# Shaping a nanobody against a DUF2790 protein

The starting design is a nanobody that lays its CDR3 loop across the strands of its target, a DUF2790 domain-containing protein from Gammaproteobacteria. CDR1 and the nanobody's N-terminus add contacts alongside.

Target sequence: MSLRYLPGLSLLLAATAQAATPVPVYHYGMPVDVARVLQLSEPASDTCEVVLASMVYVDSAGRQHSLQYLKLARVCTDRG

Starting nanobody: EVQLVESGGGVVQPGGSLRLSCAASGFSLSLLKMYWYRQAAGIERELIASITPSGSTEYVDSVKGRFTISRDNSENTMYLQMNSLRAEDTGLYYCASVLGYVRGNRLKPSTYWGQGTLVTVSS

Predicted complex (target, then binder):
Amino acid sequence: MSLRYLPGLSLLLAATAQAATPVPVYHYGMPVDVARVLQLSEPASDTCEVVLASMVYVDSAGRQHSLQYLKLARVCTDRG
Amino acid sequence: EVQLVESGGGVVQPGGSLRLSCAASGFSLSLLKMYWYRQAAGIERELIASITPSGSTEYVDSVKGRFTISRDNSENTMYLQMNSLRAEDTGLYYCASVLGYVRGNRLKPSTYWGQGTLVTVSS
Repeated sequence: MSLRYLPGLSLLLAATAQAATPVPVYHYGMPVDVARVLQLSEPASDTCEVVLASMVYVDSAGRQHSLQYLKLARVCTDRG
Repeated sequence: EVQLVESGGGVVQPGGSLRLSCAASGFSLSLLKMYWYRQAAGIERELIASITPSGSTEYVDSVKGRFTISRDNSENTMYLQMNSLRAEDTGLYYCASVLGYVRGNRLKPSTYWGQGTLVTVSS
């Protein structure tokens, strides 16, 4: 009984196979193959701070990806 | 306001130790790869150490075993512990981070620097 996979144990193994891949965060030197940017988004910020922006892009093989990157909020340049 | 503020520089004899601090505001250090650079007079600045968000560290050979980079996320501060200091370690020490900038279909690095803290190693 306890020496074999039970239906419940098989379900646990299937749950581990569903692990989602988190969206990577850009770092300097990271190889990024961008052929075309589809979308840029960032959290709204009323203060000058670094925000975590997102880019949806297509690589040279035509595959779509998402990548996060840290940037200065737009308000940092509007203060002048 | 986004700032990186270095401190802890000073005058020390060869063989001595200093601990530099880099206090960040306007972002969390835990999200970025962080760097220490130094610049001696008449020379371009040199990368000496880095720490990734996951905590992995890298050092140039000239400081390995003598310098240790670390960070304290609760204080939003990065440190550089410098031991066994030598005259050639004299210079202006900067902390830095590299942000992203997207223009057209290109993602470009954009380096953000602190003001620097001076380390002088002399007998």

Numbering is sequential along each chain, not by an antibody scheme. All structures here are computed, and each mutation's effect is judged from the modelled interface rather than measured. Mutations are always in the nanobody, and each mutant is built on the incumbent, the best design so far.

## CDR3 on the target's strands

Q: What happens with tryptophan in place of Leu99 and phenylalanine in place of both Val102 and Asn105? Leu99 rests against target Val50, Leu70, Lys71 and Leu72, and Val102 against target Leu40, Met55 and Tyr69. Asn105 touches target Ala35 and Arg36 and hydrogen-bonds to the Val37 backbone.

A: Predicted affinity decreases sharply, and no reliable binding arrangement emerges. The rings may be too bulky, though this mutant cannot show which is responsible.

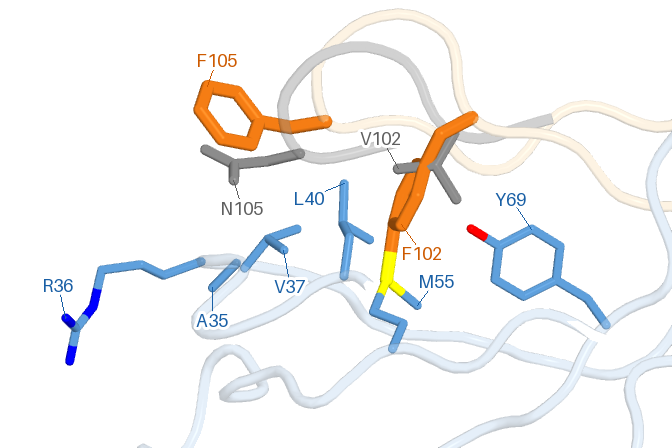
Phenylalanine in place of Val102 and Asn105 near target Val37, Leu40 and Met55, with old side chains gray, new ones orange and target residues blue. Only one of the repeated predictions is pictured each time, with dashes for its possible hydrogen bonds; the text counts only contacts that most of the models share.

Q: What about serine alone in place of Asn105, the partner of target Val37?

A: The mutant comes out behind in the prediction, with its placement uncertain. Serine is polar too, but may be too short to reach that backbone.

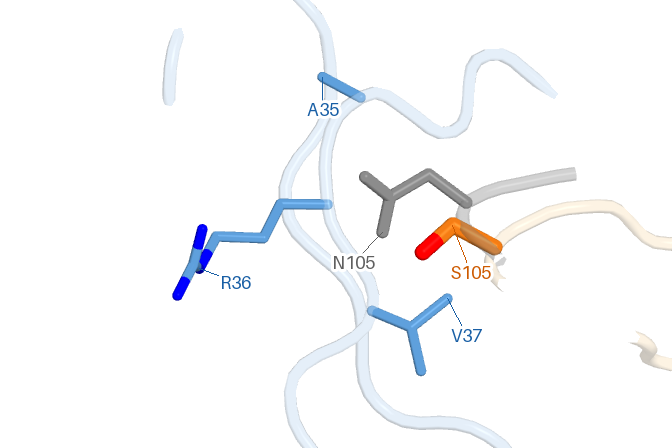
Serine in place of Asn105, beside target Ala35, Arg36 and Val37.

Q: How do glutamine in place of Leu99, alanine in place of Tyr101 and leucine in place of Pro109 fare? Leu99 lies among target Val50, Leu70 and Leu72, Tyr101 grazes target Tyr69, and Pro109 meets target Tyr28.

A: The set is predicted to be strongly deleterious and gives no dependable complex. A polar amide in leucine's greasy site is one plausible cause.

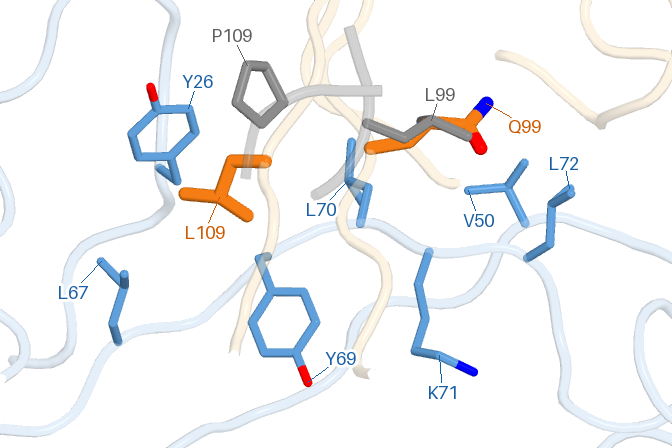
Glutamine in place of Leu99 and leucine in place of Pro109, with target Tyr26, Val50 and Leu70.

Q: What follows from tyrosine in place of Leu31, asparagine in place of Tyr35 and histidine in place of Asn105? The originals respectively touch target Leu70, brush Tyr28 and bond to Val37.

A: Predicted affinity decreases, and the new contacts are unclear. Histidine may not reproduce asparagine's hydrogen bond, but the CDR1 mutations could also matter.

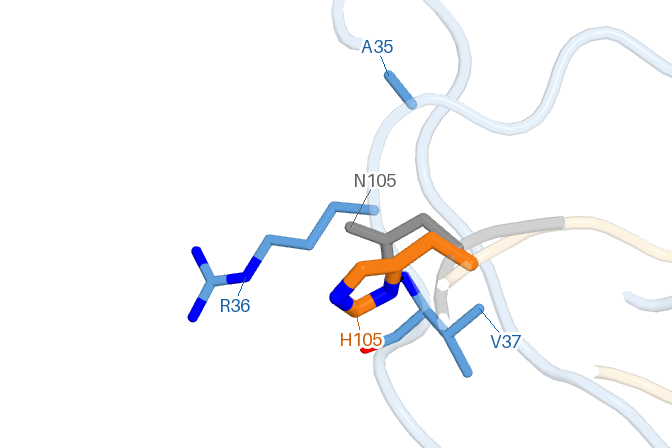
Histidine in place of Asn105, beside target Ala35, Arg36 and Val37.

## The end of CDR3

Q: Ser110 has no consistent partner on the target. What does arginine in place of Ser110 do?

A: Predicted affinity increases, and this mutant becomes the incumbent. Arginine only grazes target Leu72, so the contacts do not explain the gain.

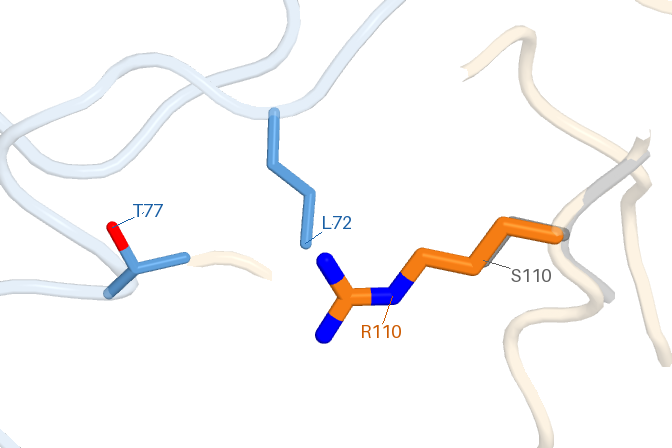
Arginine in place of Ser110, near target Leu72 and Thr77.

Q: And phenylalanine in place of Pro109, which leans on target Tyr28?

A: This is predicted to be deleterious, although the ring reaches both target Tyr26 and Tyr28. Proline's restraint on the loop backbone may be worth more than the added contact.

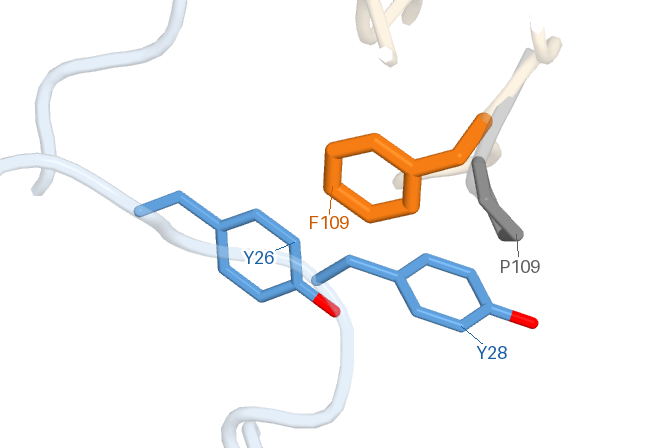
Phenylalanine in place of Pro109, with target Tyr26 and Tyr28.

## Along CDR3 and neighboring CDR1

Q: What comes of valine in place of both Leu31 and Leu99, with leucine in place of Asn105? Both original leucines touch target Leu70, while Asn105 bonds to target Val37.

A: The mutant falls far behind in the prediction and cannot be placed reliably. Valine has less reach than leucine, and a leucine side chain cannot hydrogen-bond, so several losses may combine.

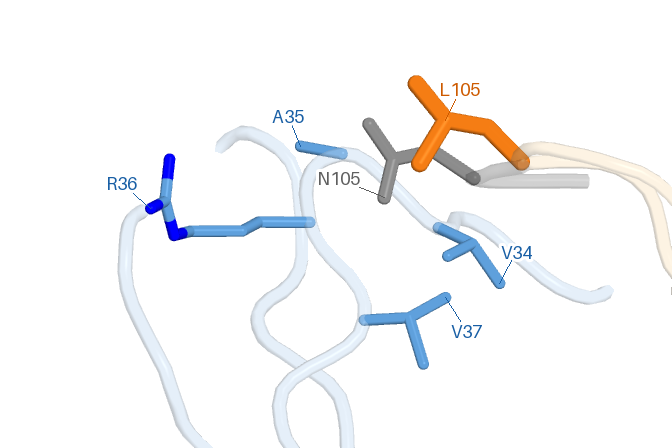
Leucine in place of Asn105, beside target Val34 through Val37.

Q: Suppose Leu31 stays, with only valine in place of Leu99 and leucine in place of Asn105 at those same sites?

A: Predicted affinity again decreases steeply, with no trustworthy arrangement. These two mutations suffice for a large loss, though their shares are unknown.

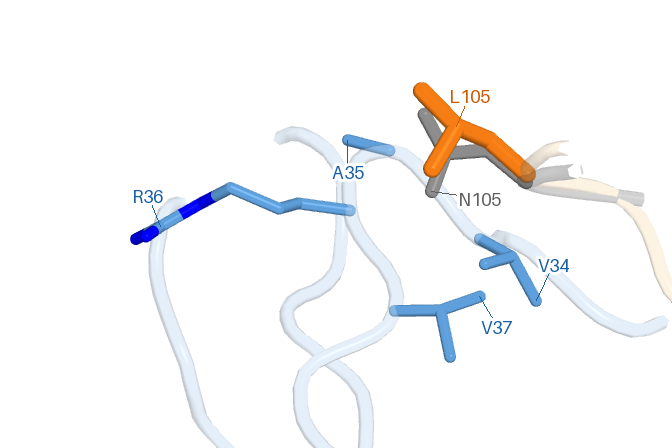
Leucine in place of Asn105, with target Val34, Ala35, Arg36 and Val37.

Q: What about serine in place of Gly104 and histidine in place of Arg110? The originals just brush target Val37 and Leu72, respectively.

A: The pair is predicted to be deleterious, and neither new residue holds a contact. Nanobody Asn105 shifts its packing from target Arg36 to Val37, nanobody Tyr112 leaves target Leu72, and nanobody Val2 gains target Val50. The loop may have resettled less favorably.

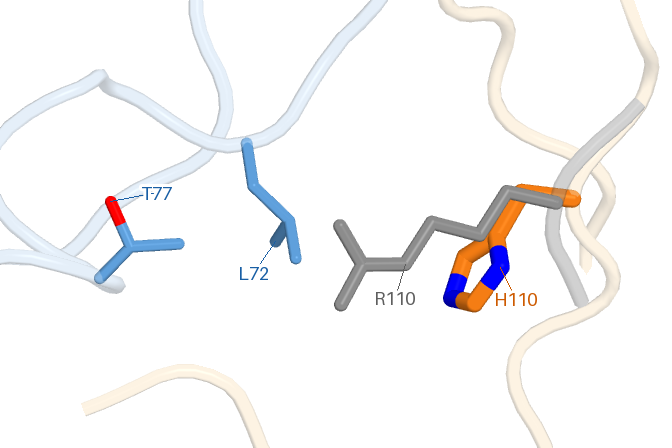
Histidine in place of Arg110, near target Leu72 and Thr77.

Q: How does valine in place of Leu99 combine with glutamate in place of Arg110? Leu99 sits firmly against target Leu72 and its neighbors, while Arg110 only skims Leu72.

A: The mutant comes out far behind in the prediction, its position unresolved. An underfilled site at 99 is a plausible cause, and the charge reversal may add to it.

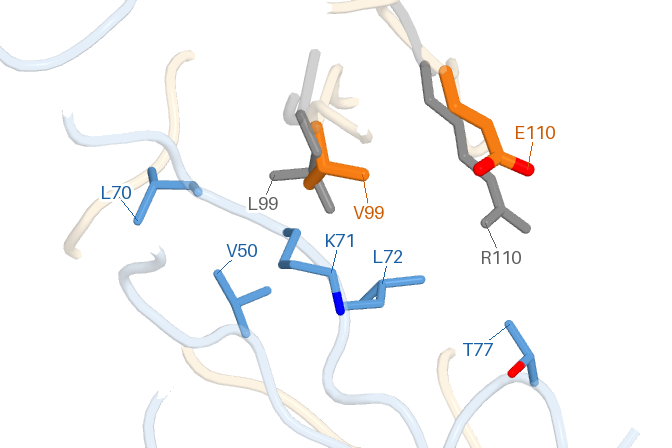
Valine in place of Leu99 and glutamate in place of Arg110, with target Val50, Leu70, Leu72 and Thr77.

Q: What happens with tyrosine in place of both Leu32 and Leu99, plus isoleucine in place of Leu107? The first two contact target Leu70, and Leu107 covers target Tyr26, Met55 and Tyr69.

A: Predicted affinity decreases greatly, leaving no credible complex. Crowding at 99 would fit, but no mutation is isolated here.

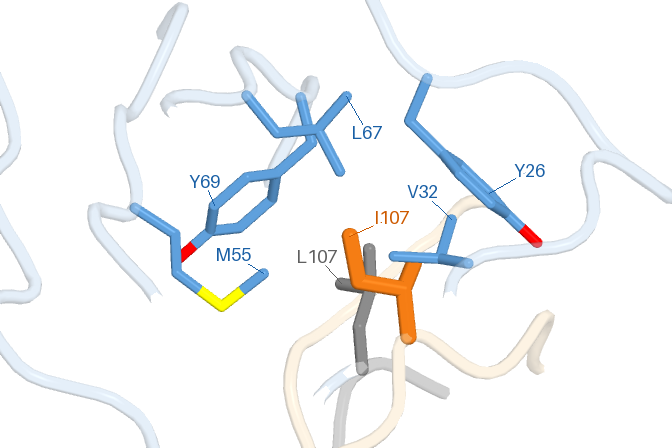
Isoleucine in place of Leu107, with target Tyr26, Met55 and Tyr69.

Q: What does phenylalanine in place of Val102 do by itself, where valine meets target Leu40, Met55 and Tyr69?

A: It is predicted to be strongly deleterious, and the nanobody has no dependable position. The site is hydrophobic but probably too tight for the ring.

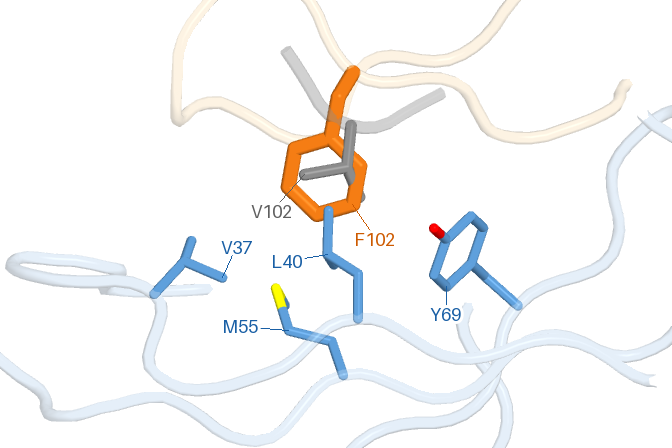
Phenylalanine in place of Val102, among target Val37, Leu40, Met55 and Tyr69.

## Around the target's tyrosines and Leu72

Q: How do tyrosine in place of Gly100 and phenylalanine in place of Leu107 fare? Gly100 shares a backbone hydrogen bond with target Leu70, and Leu107 lies on target Tyr26, Met55 and Tyr69.

A: The mutant comes out ahead in the prediction and becomes the incumbent. Tyr100 keeps the backbone bond and adds packing against target Tyr26 and Tyr69, while Phe107 retains leucine's partners and reaches target Leu67. Nanobody Leu32 gains target Val50, though nanobody Val98 and Pro109 leave target Tyr28. Fuller coverage of the aromatic patch probably helps, but neither ring can be credited alone.

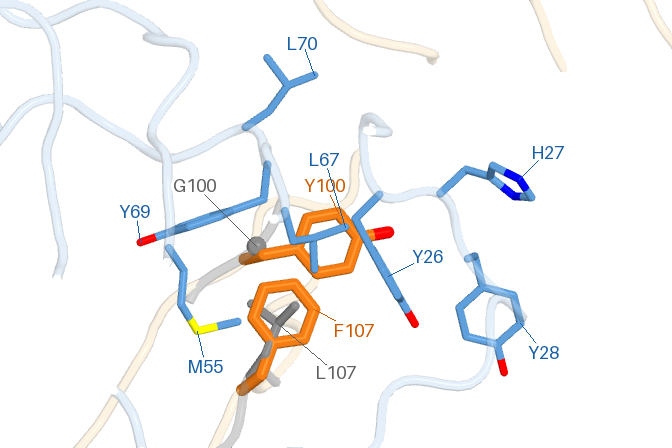
Tyrosine in place of Gly100 and phenylalanine in place of Leu107, with target Tyr26, Met55, Leu67 and Tyr69.

Q: What about tyrosine in place of Phe27, asparagine in place of Lys33 and glycine in place of Val98? Phe27 now touches target Val50 and Leu72, and the other two lack stable contacts.

A: Predicted affinity increases, and all three mutations are carried forward. Tyr27 keeps only target Leu72, while Asn33 grazes target His27 and Gly98 grazes target Leu70. Nanobody Tyr35 and Leu47 settle against target Tyr28, and nanobody Leu31 leaves Leu70. The smaller residues may let Tyr28 approach the nanobody's body.

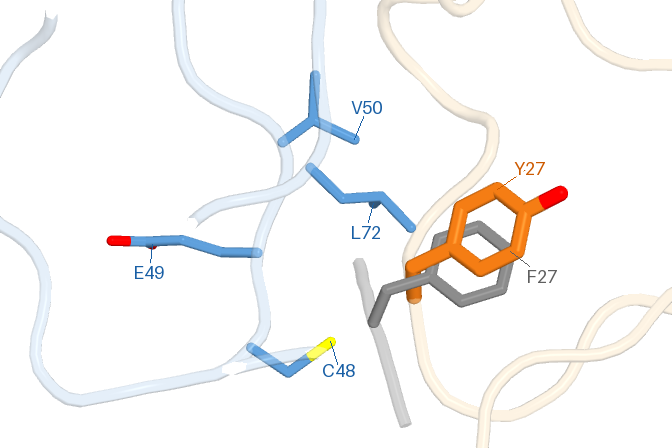
Tyrosine in place of Phe27, near target Cys48, Glu49, Val50 and Leu72.

Q: What follows from threonine in place of Tyr35, aspartate in place of Leu99 and leucine in place of Tyr100? On the target, the originals respectively touch Tyr28, the patch around Leu70, and Tyr26 with Tyr69.

A: The mutant lands far behind in the prediction, with no reliable structure to inspect. Burying a charge at 99 is probably costly, as may be the loss of both rings.

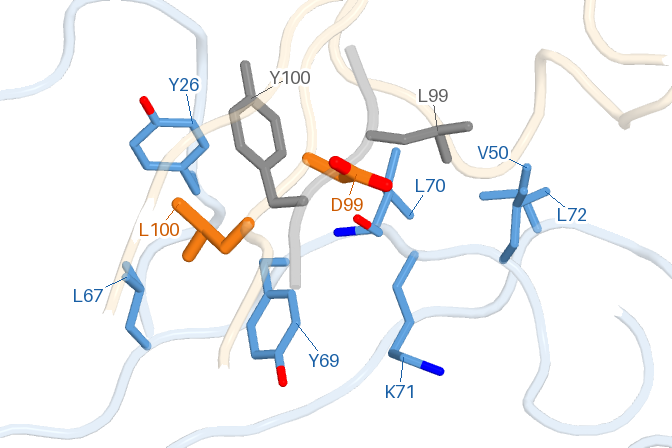
Aspartate in place of Leu99 and leucine in place of Tyr100, with target Tyr26, Val50, Tyr69 and Leu70.

Q: And tryptophan alone in place of Leu99, against target Val50, Leu70, Lys71 and Leu72?

A: Predicted affinity decreases sharply, and the docking becomes uncertain. Hydrophobicity alone seems insufficient here, and leucine's size and shape probably matter.

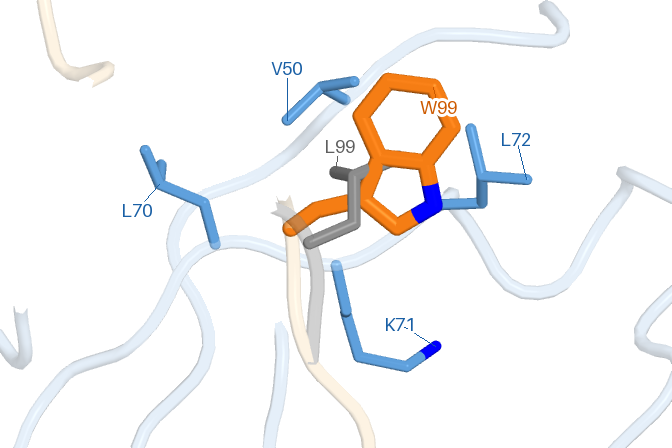
Tryptophan in place of Leu99, among target Val50, Leu70, Lys71 and Leu72.

Q: What does aspartate in place of Arg110 do, given that arginine has no persistent target contact in the incumbent?

A: It is predicted to be deleterious. Aspartate merely brushes target Leu72, so contacts offer little explanation, though charge or loop shape may be involved.

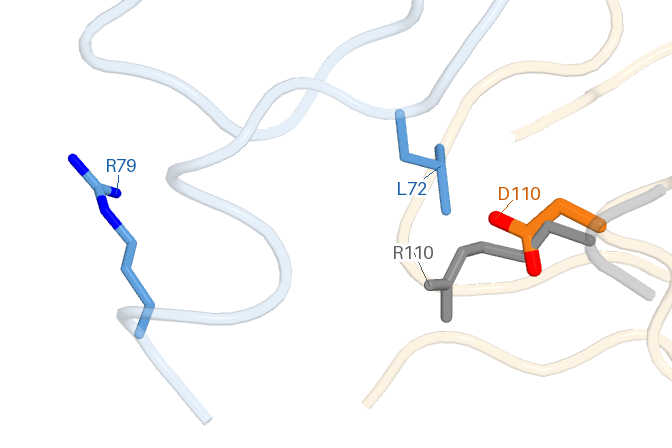
Aspartate in place of Arg110, near target Leu72 and Arg79.

## The whole interface

The best design carries Tyr27, Asn33, Gly98, Tyr100, Phe107 and Arg110. It comes out far ahead of the start in the prediction, and its interface is modelled with moderate confidence.

Final nanobody: EVQLVESGGGVVQPGGSLRLSCAASGYSLSLLNMYWYRQAAGIERELIASITPSGSTEYVDSVKGRFTISRDNSENTMYLQMNSLRAEDTGLYYCASGLYYVRGNRFKPRTYWGQGTLVTVSS

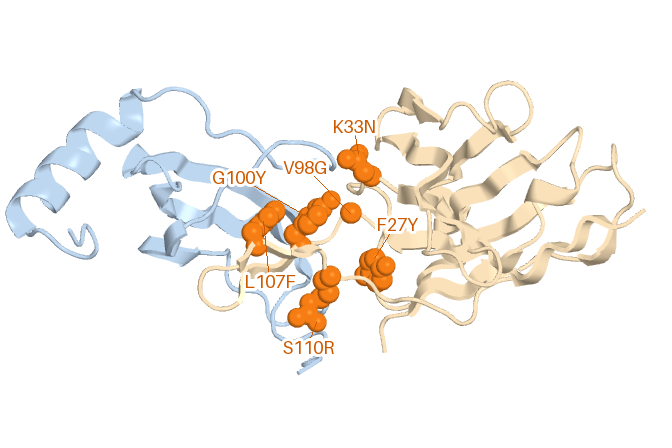
The final complex, with the target pale blue, the nanobody pale orange and side chains that differ from the start as orange spheres.

The predictions favor an interface carried by CDR3. They prefer leucine at 99 against target Val50, Leu70 and Leu72, a compact valine at 102, and asparagine at 105 to bond with the target's Val37 backbone. Aromatic residues at 100 and 107, tested as a pair, suit the patch around target Tyr26 and Tyr69.

At the edges, nanobody Tyr27, Leu32, Tyr35 and Leu47 provide supporting packing. Tyr27, Asn33 and Gly98 are favored as a set, and arginine is favored at 110 for reasons the contacts leave open.

The predictions argue against tryptophan at 99, phenylalanine at 102 or 109, serine at 105 and aspartate at 110, each deleterious alone. More broadly, they favor leaving Leu99 and Asn105 intact, since every mutant that replaces either comes out behind, although most also carry other mutations.